# Minibinder design against a Rhodoplanes SnoaL-like protein

The target was a SnoaL-like domain-containing protein from Rhodoplanes.

Target sequence: MVAEPNGGGGRDRGALLQVLTALEVDYWHEVDLHHGREGHGFYVPDGLFVIGDTRMEGRDAVRGFYAWREARGARTARHVVTNFRIDRAGEDEATLRCILLLYAADGEPVLPSLPAIMIADVTSDCVRQDGRWLYRSHVLTPVFMGGVAPTIPPAAEP

Starting minibinder: SKLGIKTPEQLFGFLLAANAILKDPELFGLSPEEIEELRKDLNDELKKFFEKNPEYQEKYEKHLAQ

Folding the sequences together gives this model.
Amino acid sequence: MVAEPNGGGGRDRGALLQVLTALEVDYWHEVDLHHGREGHGFYVPDGLFVIGDTRMEGRDAVRGFYAWREARGARTARHVVTNFRIDRAGEDEATLRCILLLYAADGEPVLPSLPAIMIADVTSDCVRQDGRWLYRSHVLTPVFMGGVAPTIPPAAEP
Amino acid sequence: SKLGIKTPEQLFGFLLAANAILKDPELFGLSPEEIEELRKDLNDELKKFFEKNPEYQEKYEKHLAQ
């Protein structure tokens, strides 16, 4: 291995981290506060949004997914993203990783405090086009779903 | 409808998303009854959509092949 010292790369990586974190935060802001109606614009035209085994290919499918979620009724959601790191970086391509905590329930604020309905690993494969970073692929891999699992198995009946 | 769908493009996007959701519907909290209802509705709506918008059939098939 003959990698250069990370001094200059460290500063460049820090600035890149800031920009890509802003992309991810702005995306979930659009989803949480604007029903995701413009969320498809965060993707390249043939961009991919994945949740588990559900694959939305292209801007039309992303737009349709958020339309479907909005059509199911009044829902409050907060996508809390954290633990950002750059996994790979090139000149106009980069991979951002983060952890996502999704809190959601039917109705309008203020709602009861409930456990996250999903905690997911996020991989954001991003490209820079015309000075703007966009998702080429945005993959949510569920790690925890639907509430608090028992920490001890239920006792067997006698 | 509650969807606010105004254009063929918006309806097409909704149909693509419904197809994708049906790949892993329990992830989105759908009951077995809701899954069957969505599957039937999707099939019915796809047929009606392509009758009115035949230019979208090839585009849809491309999405399925991906």
């Amino acid at each position: 291995m003959v990698a250069e010292p990370n001094g200059g790369g460290g500063r460049d990586r820090g600035a890149l981290l800031q920009v890509l974190t802003a992309l991810e935060v702005d995306y979930w802001h659009e989803v949480d506060l604007h029903h995701g109606r413009e969320g498809h614009g965060f993707y390249v035209p043939d961009g991919l949004f994945v949740i588990g085994d559900t694959r939305m290919e292209g801007r039309d499918a992303v737009r349709g997914f958020y339309a479907w979620r909005e059509a199911r009724g009044a829902r409050t959601a907060r996508h809390v993203v954290t633990n950002f790191r750059i996994d790979r970086a090139g000149e106009d391509e980069a991979t951002l990783r983060c952890i996502l905590l999704l809190y959601a329930a039917d109705g309008e604020p203020v709602l009861p405090s409930l456990p996250a309905i999903m905690i997911a690993d996020v991989t954001s494969d991003c490209v820079r086009q015309d000075g703007r970073w966009l998702y080429r692929s945005h993959v949510l891999t569920p790690v925890f779903m639907g509430g608090v699992a028992p920490t001890i198995p239920p006792a067997a009946e006698p | 409808s509650k969807l606010g769908i105004k254009t063929p493009e918006q309806l097409f996007g909704f149909l693509l998303a419904a197809n994708a959701i049906l790949k892993d519907p329990e992830l989105f909290g759908l009951s077995p009854e809701e899954i069957e209802e969505l599957r039937k509705d999707l099939n019915d709506e796809l047929k009606k959509f392509f009758e009115k918008n035949p230019e979208y059939q090839e585009k849809y098939e491309k999405h399925l092949a991906q």

All structures and outcomes here came from computer prediction rather than measurement, and real binding may differ.

## The binder's loops and second helix

Round 1 made the edit I5L in the binder's N-terminal loop, and the modelled interface improved. I5 had made no consistent contact with the target, whereas L5 packed against A67 on a target helix. Leucine branches farther from the backbone than isoleucine, which may have helped it reach this small nonpolar side chain. The I5L design became the template, the running best on which further edits were made.

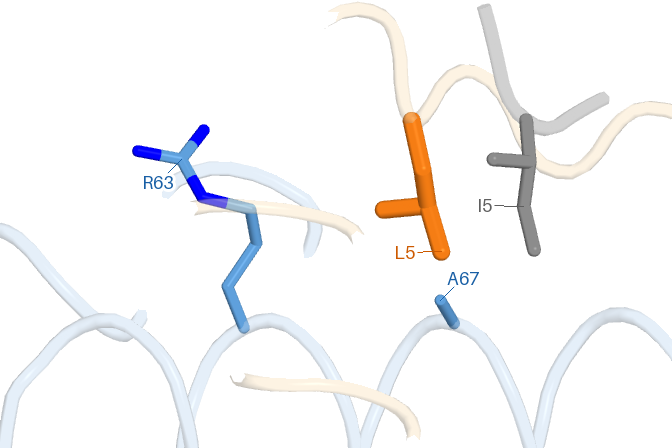
Binder edit I5L near target R63 and A67, with the old side chain gray, the new one orange and target residues blue. Only one of the repeated predictions is pictured each time, with dashes for its possible hydrogen bonds; some don't hold up in repeat predictions, and the text doesn't count them.

In round 2, D24N was predicted to be tolerated, scoring about level with the template. D24, in the loop after the binder's first helix, had sat close to the similarly charged target D53, while the neutral N24 only grazed target T54. Removing the apparent repulsion brought no clear benefit, so D24 stayed.

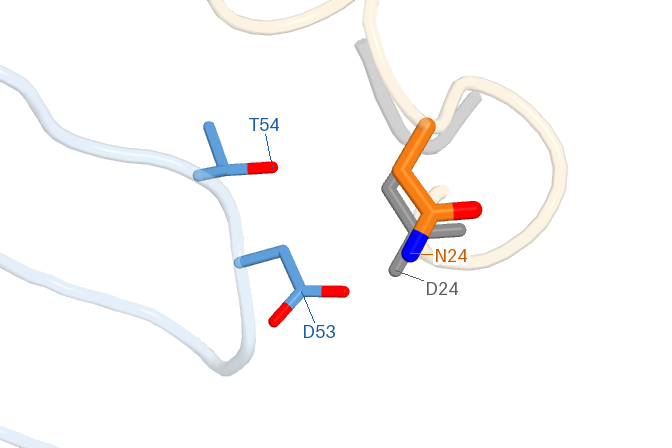
Binder edit D24N beside target D53 and T54.

E34W, in round 3, scored far below the template. E34, on the binder's second helix, had formed a salt bridge with target R72. The tryptophan variant could not be placed on the target with confidence, so its contacts were unknown. Trading a charge partner for a bulky neutral ring was a plausible cause.

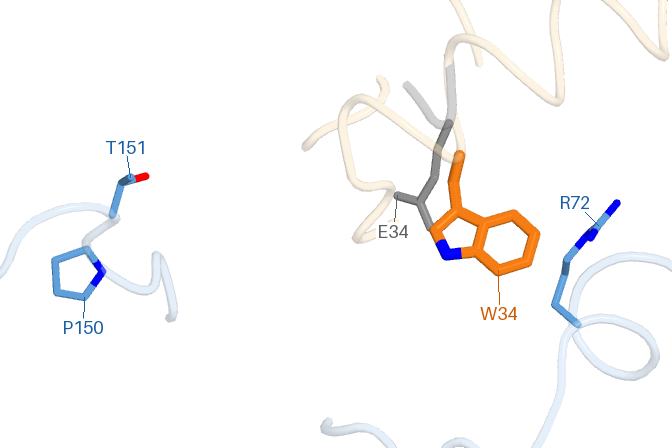
Binder edit E34W with target R72, P150 and T151.

## The first helix and its flanking loops

Round 4 tried I21Q, which was predicted to be severely damaging. I21, on the first helix, had packed against the target's aromatic F65 and W68, and no reliable binding arrangement emerged with glutamine. A polar amide was probably a poor replacement for a compact hydrocarbon against these rings.

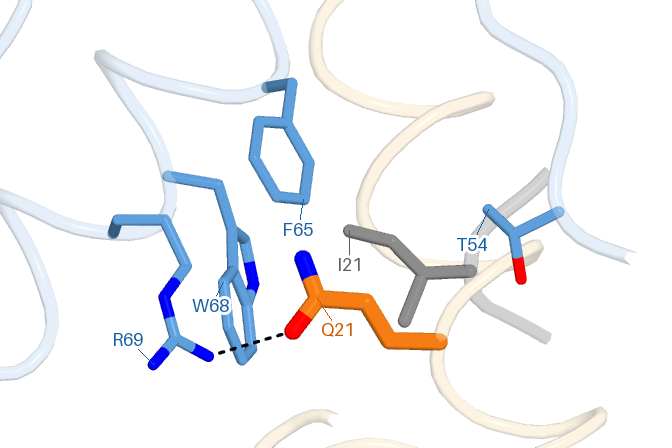
Binder edit I21Q among target T54, F65, W68 and R69.

Round 5 combined L5I with G13R, and the modelled interface deteriorated sharply, leaving no dependable model of the complex. L5I undid the edit that had reached target A67, while G13R put a long side chain where glycine had lightly brushed target D60, A61 and G64. The starting design had docked with I5, so suspicion fell mainly on arginine, which may have lacked room despite the opposite charge of D60.

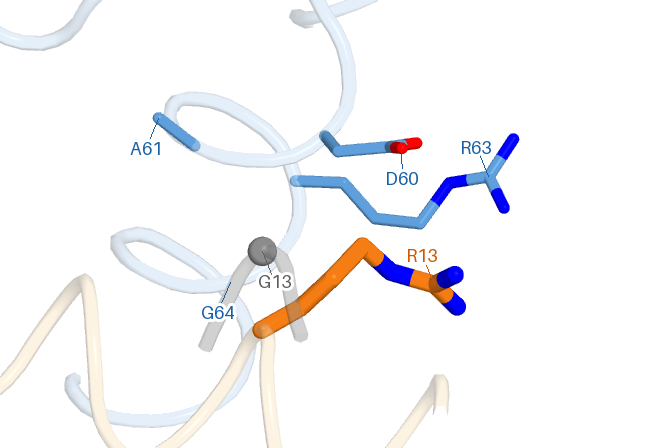
Binder edit G13R facing target D60, A61, R63 and G64.

The round 6 pair, L5E and E9N, was expected to reduce affinity. E5 lost the packing that leucine had made on target A67. On the first helix, N9 only skimmed target D60, as E9 had done. The lost nonpolar contact was the more visible explanation, although the two edits were not tested apart.

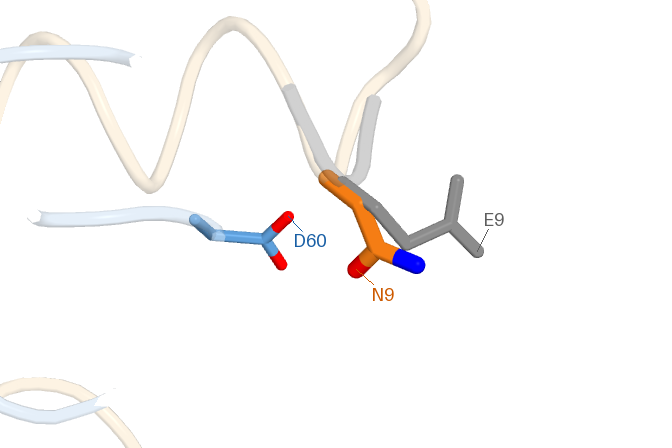
Binder edit E9N next to target D60.

With E9I and D24E in round 7, the design was predicted to bind much more weakly. I9 packed on target D60, which E9 had hardly reached. E24 gained a hydrogen bond to the backbone of target D53 but remained near its negative charge, and binder Q10 lost its packing on target R63. Covering a carboxylate with a nonpolar group may have been costly, but neither edit could be singled out.

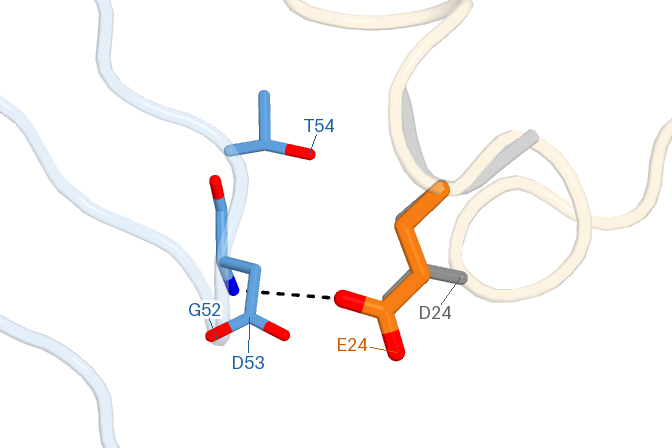
Binder edit D24E alongside target G52, D53 and T54.

Round 8 paired E9M with A20V and scored far below the template. E9 had been only marginally in contact with target D60, while A20, later in the same helix, had made a backbone hydrogen bond with T54 on a target strand. The variant had no trustworthy docked structure. Valine might have crowded that close approach or strained the helix, though methionine could also have contributed.

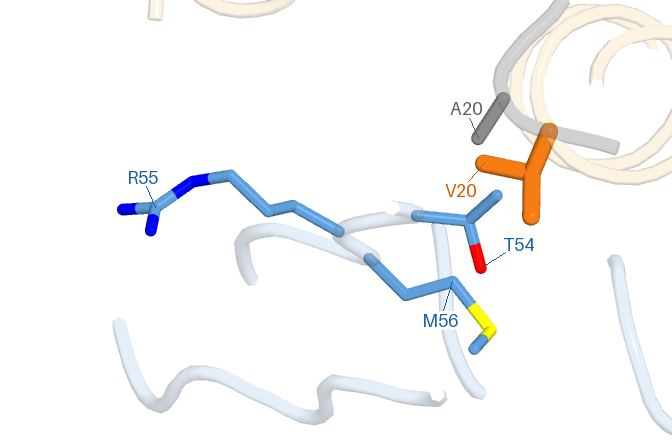
Binder edit A20V near target T54, R55 and M56.

Q10E, in round 9, left predicted binding essentially unchanged. Both glutamine and glutamate packed against target R63 from the first helix. The new negative charge might have been expected to pair with arginine, but no salt bridge appeared, and the template kept Q10.

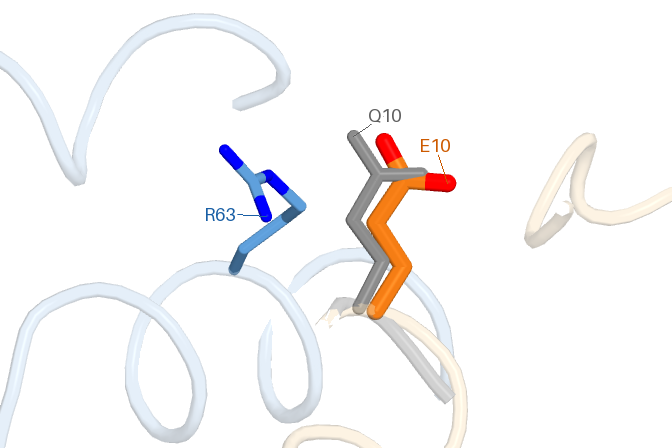
Binder edit Q10E beside target R63.

## Along the target helix, from D60 to R72

Round 10 introduced E34Y, and the design was predicted to bind more weakly. The salt bridge from E34 to target R72 gave way to a hydrogen bond from Y34 to target W68, and binder F28 gained a backbone hydrogen bond with R72. These did not appear to compensate. Together with E34W, this suggested that position 34 was better served by an acid than by an aromatic ring.

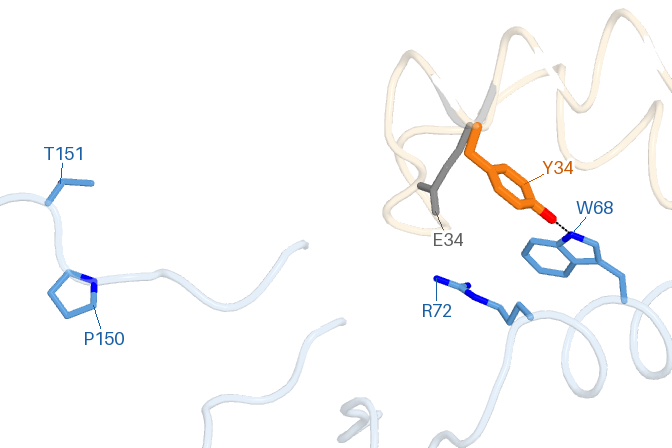
Binder edit E34Y with target W68, R72, P150 and T151.

In round 11, Q10F was predicted to be damaging. Phenylalanine kept the packing on target R63 and extended it to A67, so the contacts alone did not explain the decline. Since glutamine and glutamate had performed alike, the position may have preferred a flexible polar side chain.

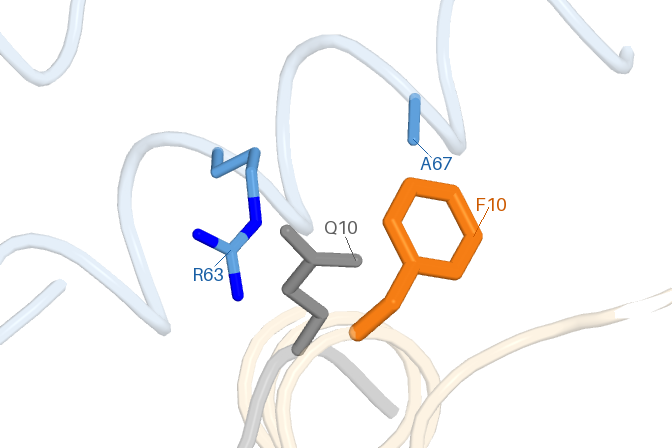
Binder edit Q10F against target R63 and A67.

The modelled interface deteriorated greatly with G13Y in round 12. Tyrosine packed on target D60 and A61, which glycine had only brushed, and contacts changed across the site. Binder L3 reached target E70, F14 reached A71, and G29 made a backbone hydrogen bond with R72. Meanwhile, binder Q10, A17 and F28 lost their packing on R63, G64 and W68, respectively. The ring seemed to have pushed the binder out of its earlier fit.

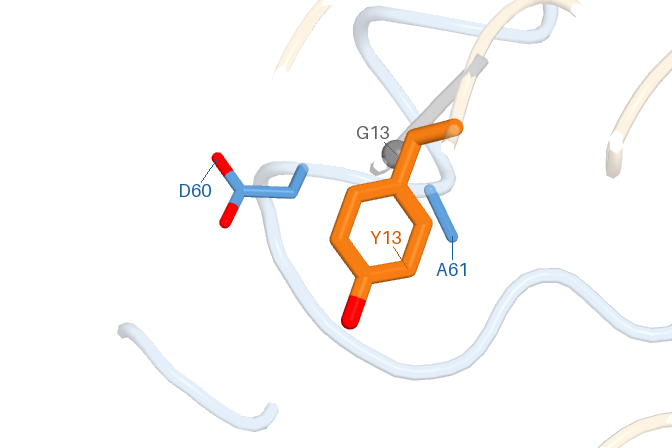
Binder edit G13Y facing target D60 and A61.

## The target's strands

L27K, in round 13, was expected to reduce affinity. From the loop between the binder's first two helices, L27 had packed on I51 and M145 in the target's strands. Lysine still lay against I51 and formed hydrogen bonds with the I51 backbone and with T54, but it lost M145. The backbone hydrogen bond between binder A20 and T54 also disappeared. This hydrophobic patch apparently gained more from leucine's coverage than from lysine's polar contacts.

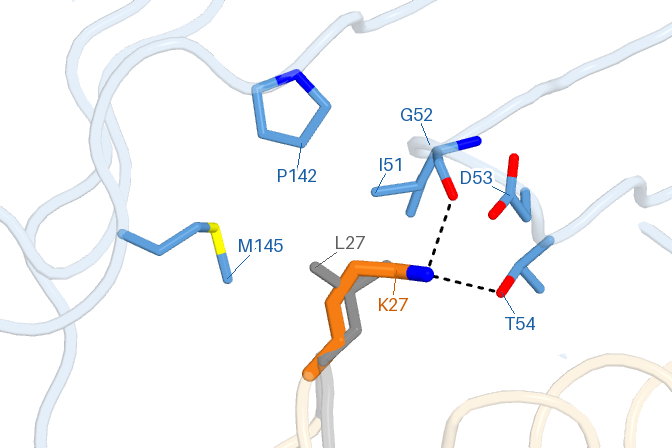
Binder edit L27K among target I51, G52, D53, T54, P142 and M145.

## The helical face around target G64 and W68

Round 14 tested L38Q on the second helix, an edit expected to enhance affinity. L38 had scarcely reached target W68, whereas Q38 both packed against it and formed a hydrogen bond with it. Tryptophan's ring NH can donate to an amide oxygen, which may explain why a polar residue suited this spot. The gain came despite the loss of binder A20's backbone hydrogen bond with target T54, suggesting that bond was dispensable. L38Q joined I5L in the template.

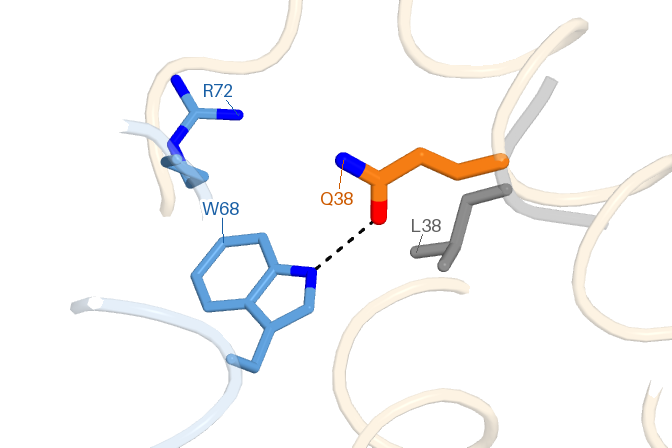
Binder edit L38Q near target W68 and R72.

In round 15, G13Q scored far below the new template. Like tyrosine, glutamine turned a light touch into packing on target D60 and A61. Binder F14 lost target G64 and gained A71, F28 came off W68, and F28 and G29 made backbone hydrogen bonds with R72. Charged, aromatic and neutral polar replacements had all fared badly, which pointed to a lack of space at position 13.

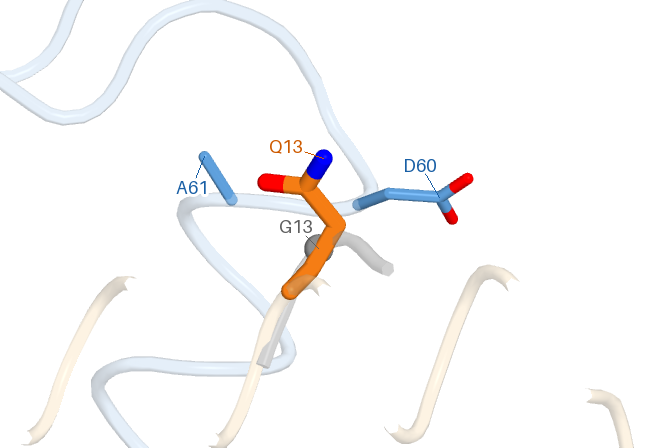
Binder edit G13Q opposite target D60 and A61.

Round 16's L30F was predicted to weaken binding substantially. L30, in the loop before the second helix, had packed on target W68, and phenylalanine touched both W68 and R72. However, binder F28 lost its packing on W68, and Q38 lost both its packing and its hydrogen bond there. The larger ring probably displaced its neighbors from the tryptophan they shared.

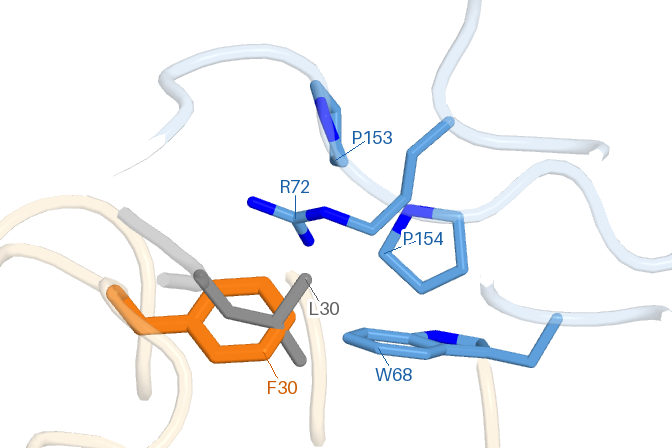
Binder edit L30F with target W68, R72, P153 and P154.

I21F, in round 17, was predicted to be highly damaging. Where isoleucine had fitted against target F65 and W68, phenylalanine yielded no credible model of the complex. Hydrophobicity alone therefore seemed insufficient. Taken with I21Q, the result suggested that this site needed isoleucine's compact shape as well as its nonpolar character.

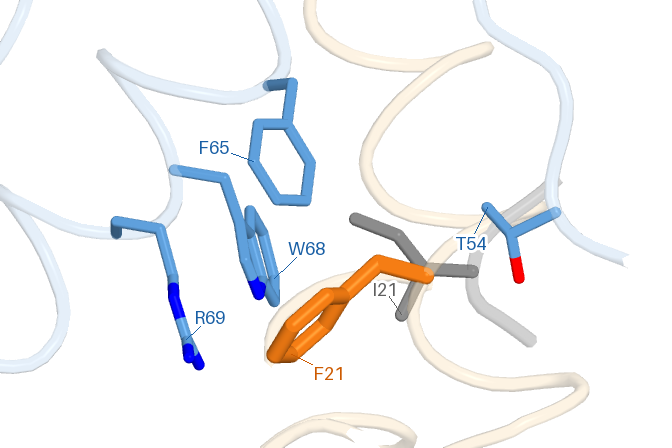
Binder edit I21F among target T54, F65, W68 and R69.

With A17R in round 18, the design was predicted to bind far more weakly. The methyl group of A17 had rested on target G64 and F65, and the position of the arginine variant on the target was uncertain. A glycine on the target helix allows a partner to come very close, which likely left no room for so long a side chain.

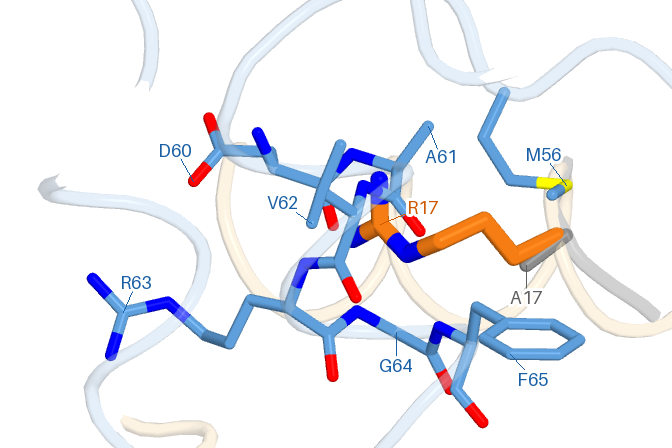
Binder edit A17R, laid onto the template's pose, with target M56, D60, A61, V62, R63, G64 and F65.

Round 19 combined F14Y and A18I on the first helix, and the pair was predicted to be advantageous. Y14 preserved phenylalanine's packing on target G64, A67 and W68. I18 packed on W68, where alanine had made no lasting target contact. Binder Q38 stopped packing on W68 but kept its hydrogen bond. The added nonpolar contact from I18 was a plausible source of the gain, though its share could not be separated from that of Y14. Both edits entered the template.

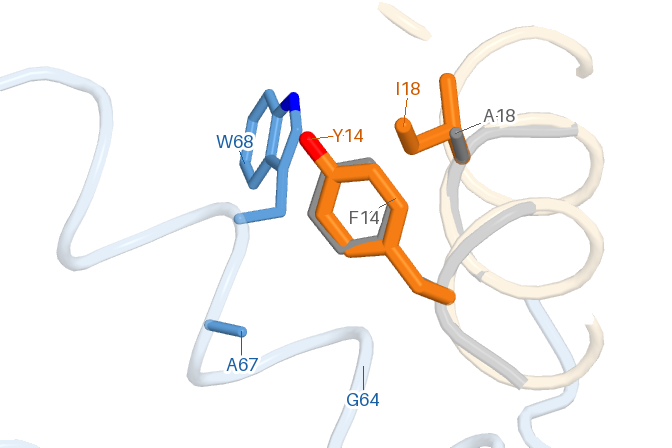
Binder edits F14Y and A18I against target G64, A67 and W68.

## The assembled interface

The best design overall came from round 19 and carried I5L, F14Y, A18I and L38Q. It scored far above the starting design, and its interface was predicted with confidence.

Final minibinder: SKLGLKTPEQLFGYLLAINAILKDPELFGLSPEEIEEQRKDLNDELKKFFEKNPEYQEKYEKHLAQ

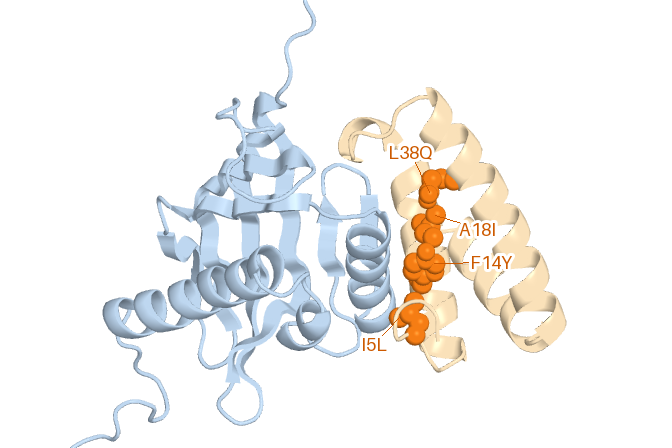
The whole final complex, with the target pale blue, the binder pale orange and side chains that differ from the start as orange spheres.

## What the target wants from a binder

The predictions favored close, mostly nonpolar packing along the target helix, centered on W68. Binder Y14, I18, I21 and L30 surrounded that tryptophan, and Q38 supplied a hydrogen bond. Shape appeared to matter here, with isoleucine preferred at 21 and leucine at 30. Near target G64, the models favored very small residues, glycine at 13 and alanine at 17.

Around this core, the preferred design used leucine at 5 against target R63 and A67, a polar glutamine at 10 against R63, and glutamate at 34 to pair with R72. On the strands, hydrophobic L27 covered target I51 and M145, while F28 packed on I51, T54 and the helix's F65. Binder L3 on target A67 and A71, and a hydrogen bond from Q66 to target E57, completed the interface, although positions 3, 28 and 66 were never varied.

The predictions argued against long or bulky side chains at binder positions 13 and 17, aromatic rings at 10, 21, 30 and 34, and polar replacements at 21 and 27. Adjusting charge alone at 10 or 24 offered no clear gain. New contacts often failed to help when existing ones were lost, and the models favored additions that reached A67 or W68 while leaving the core packing in place.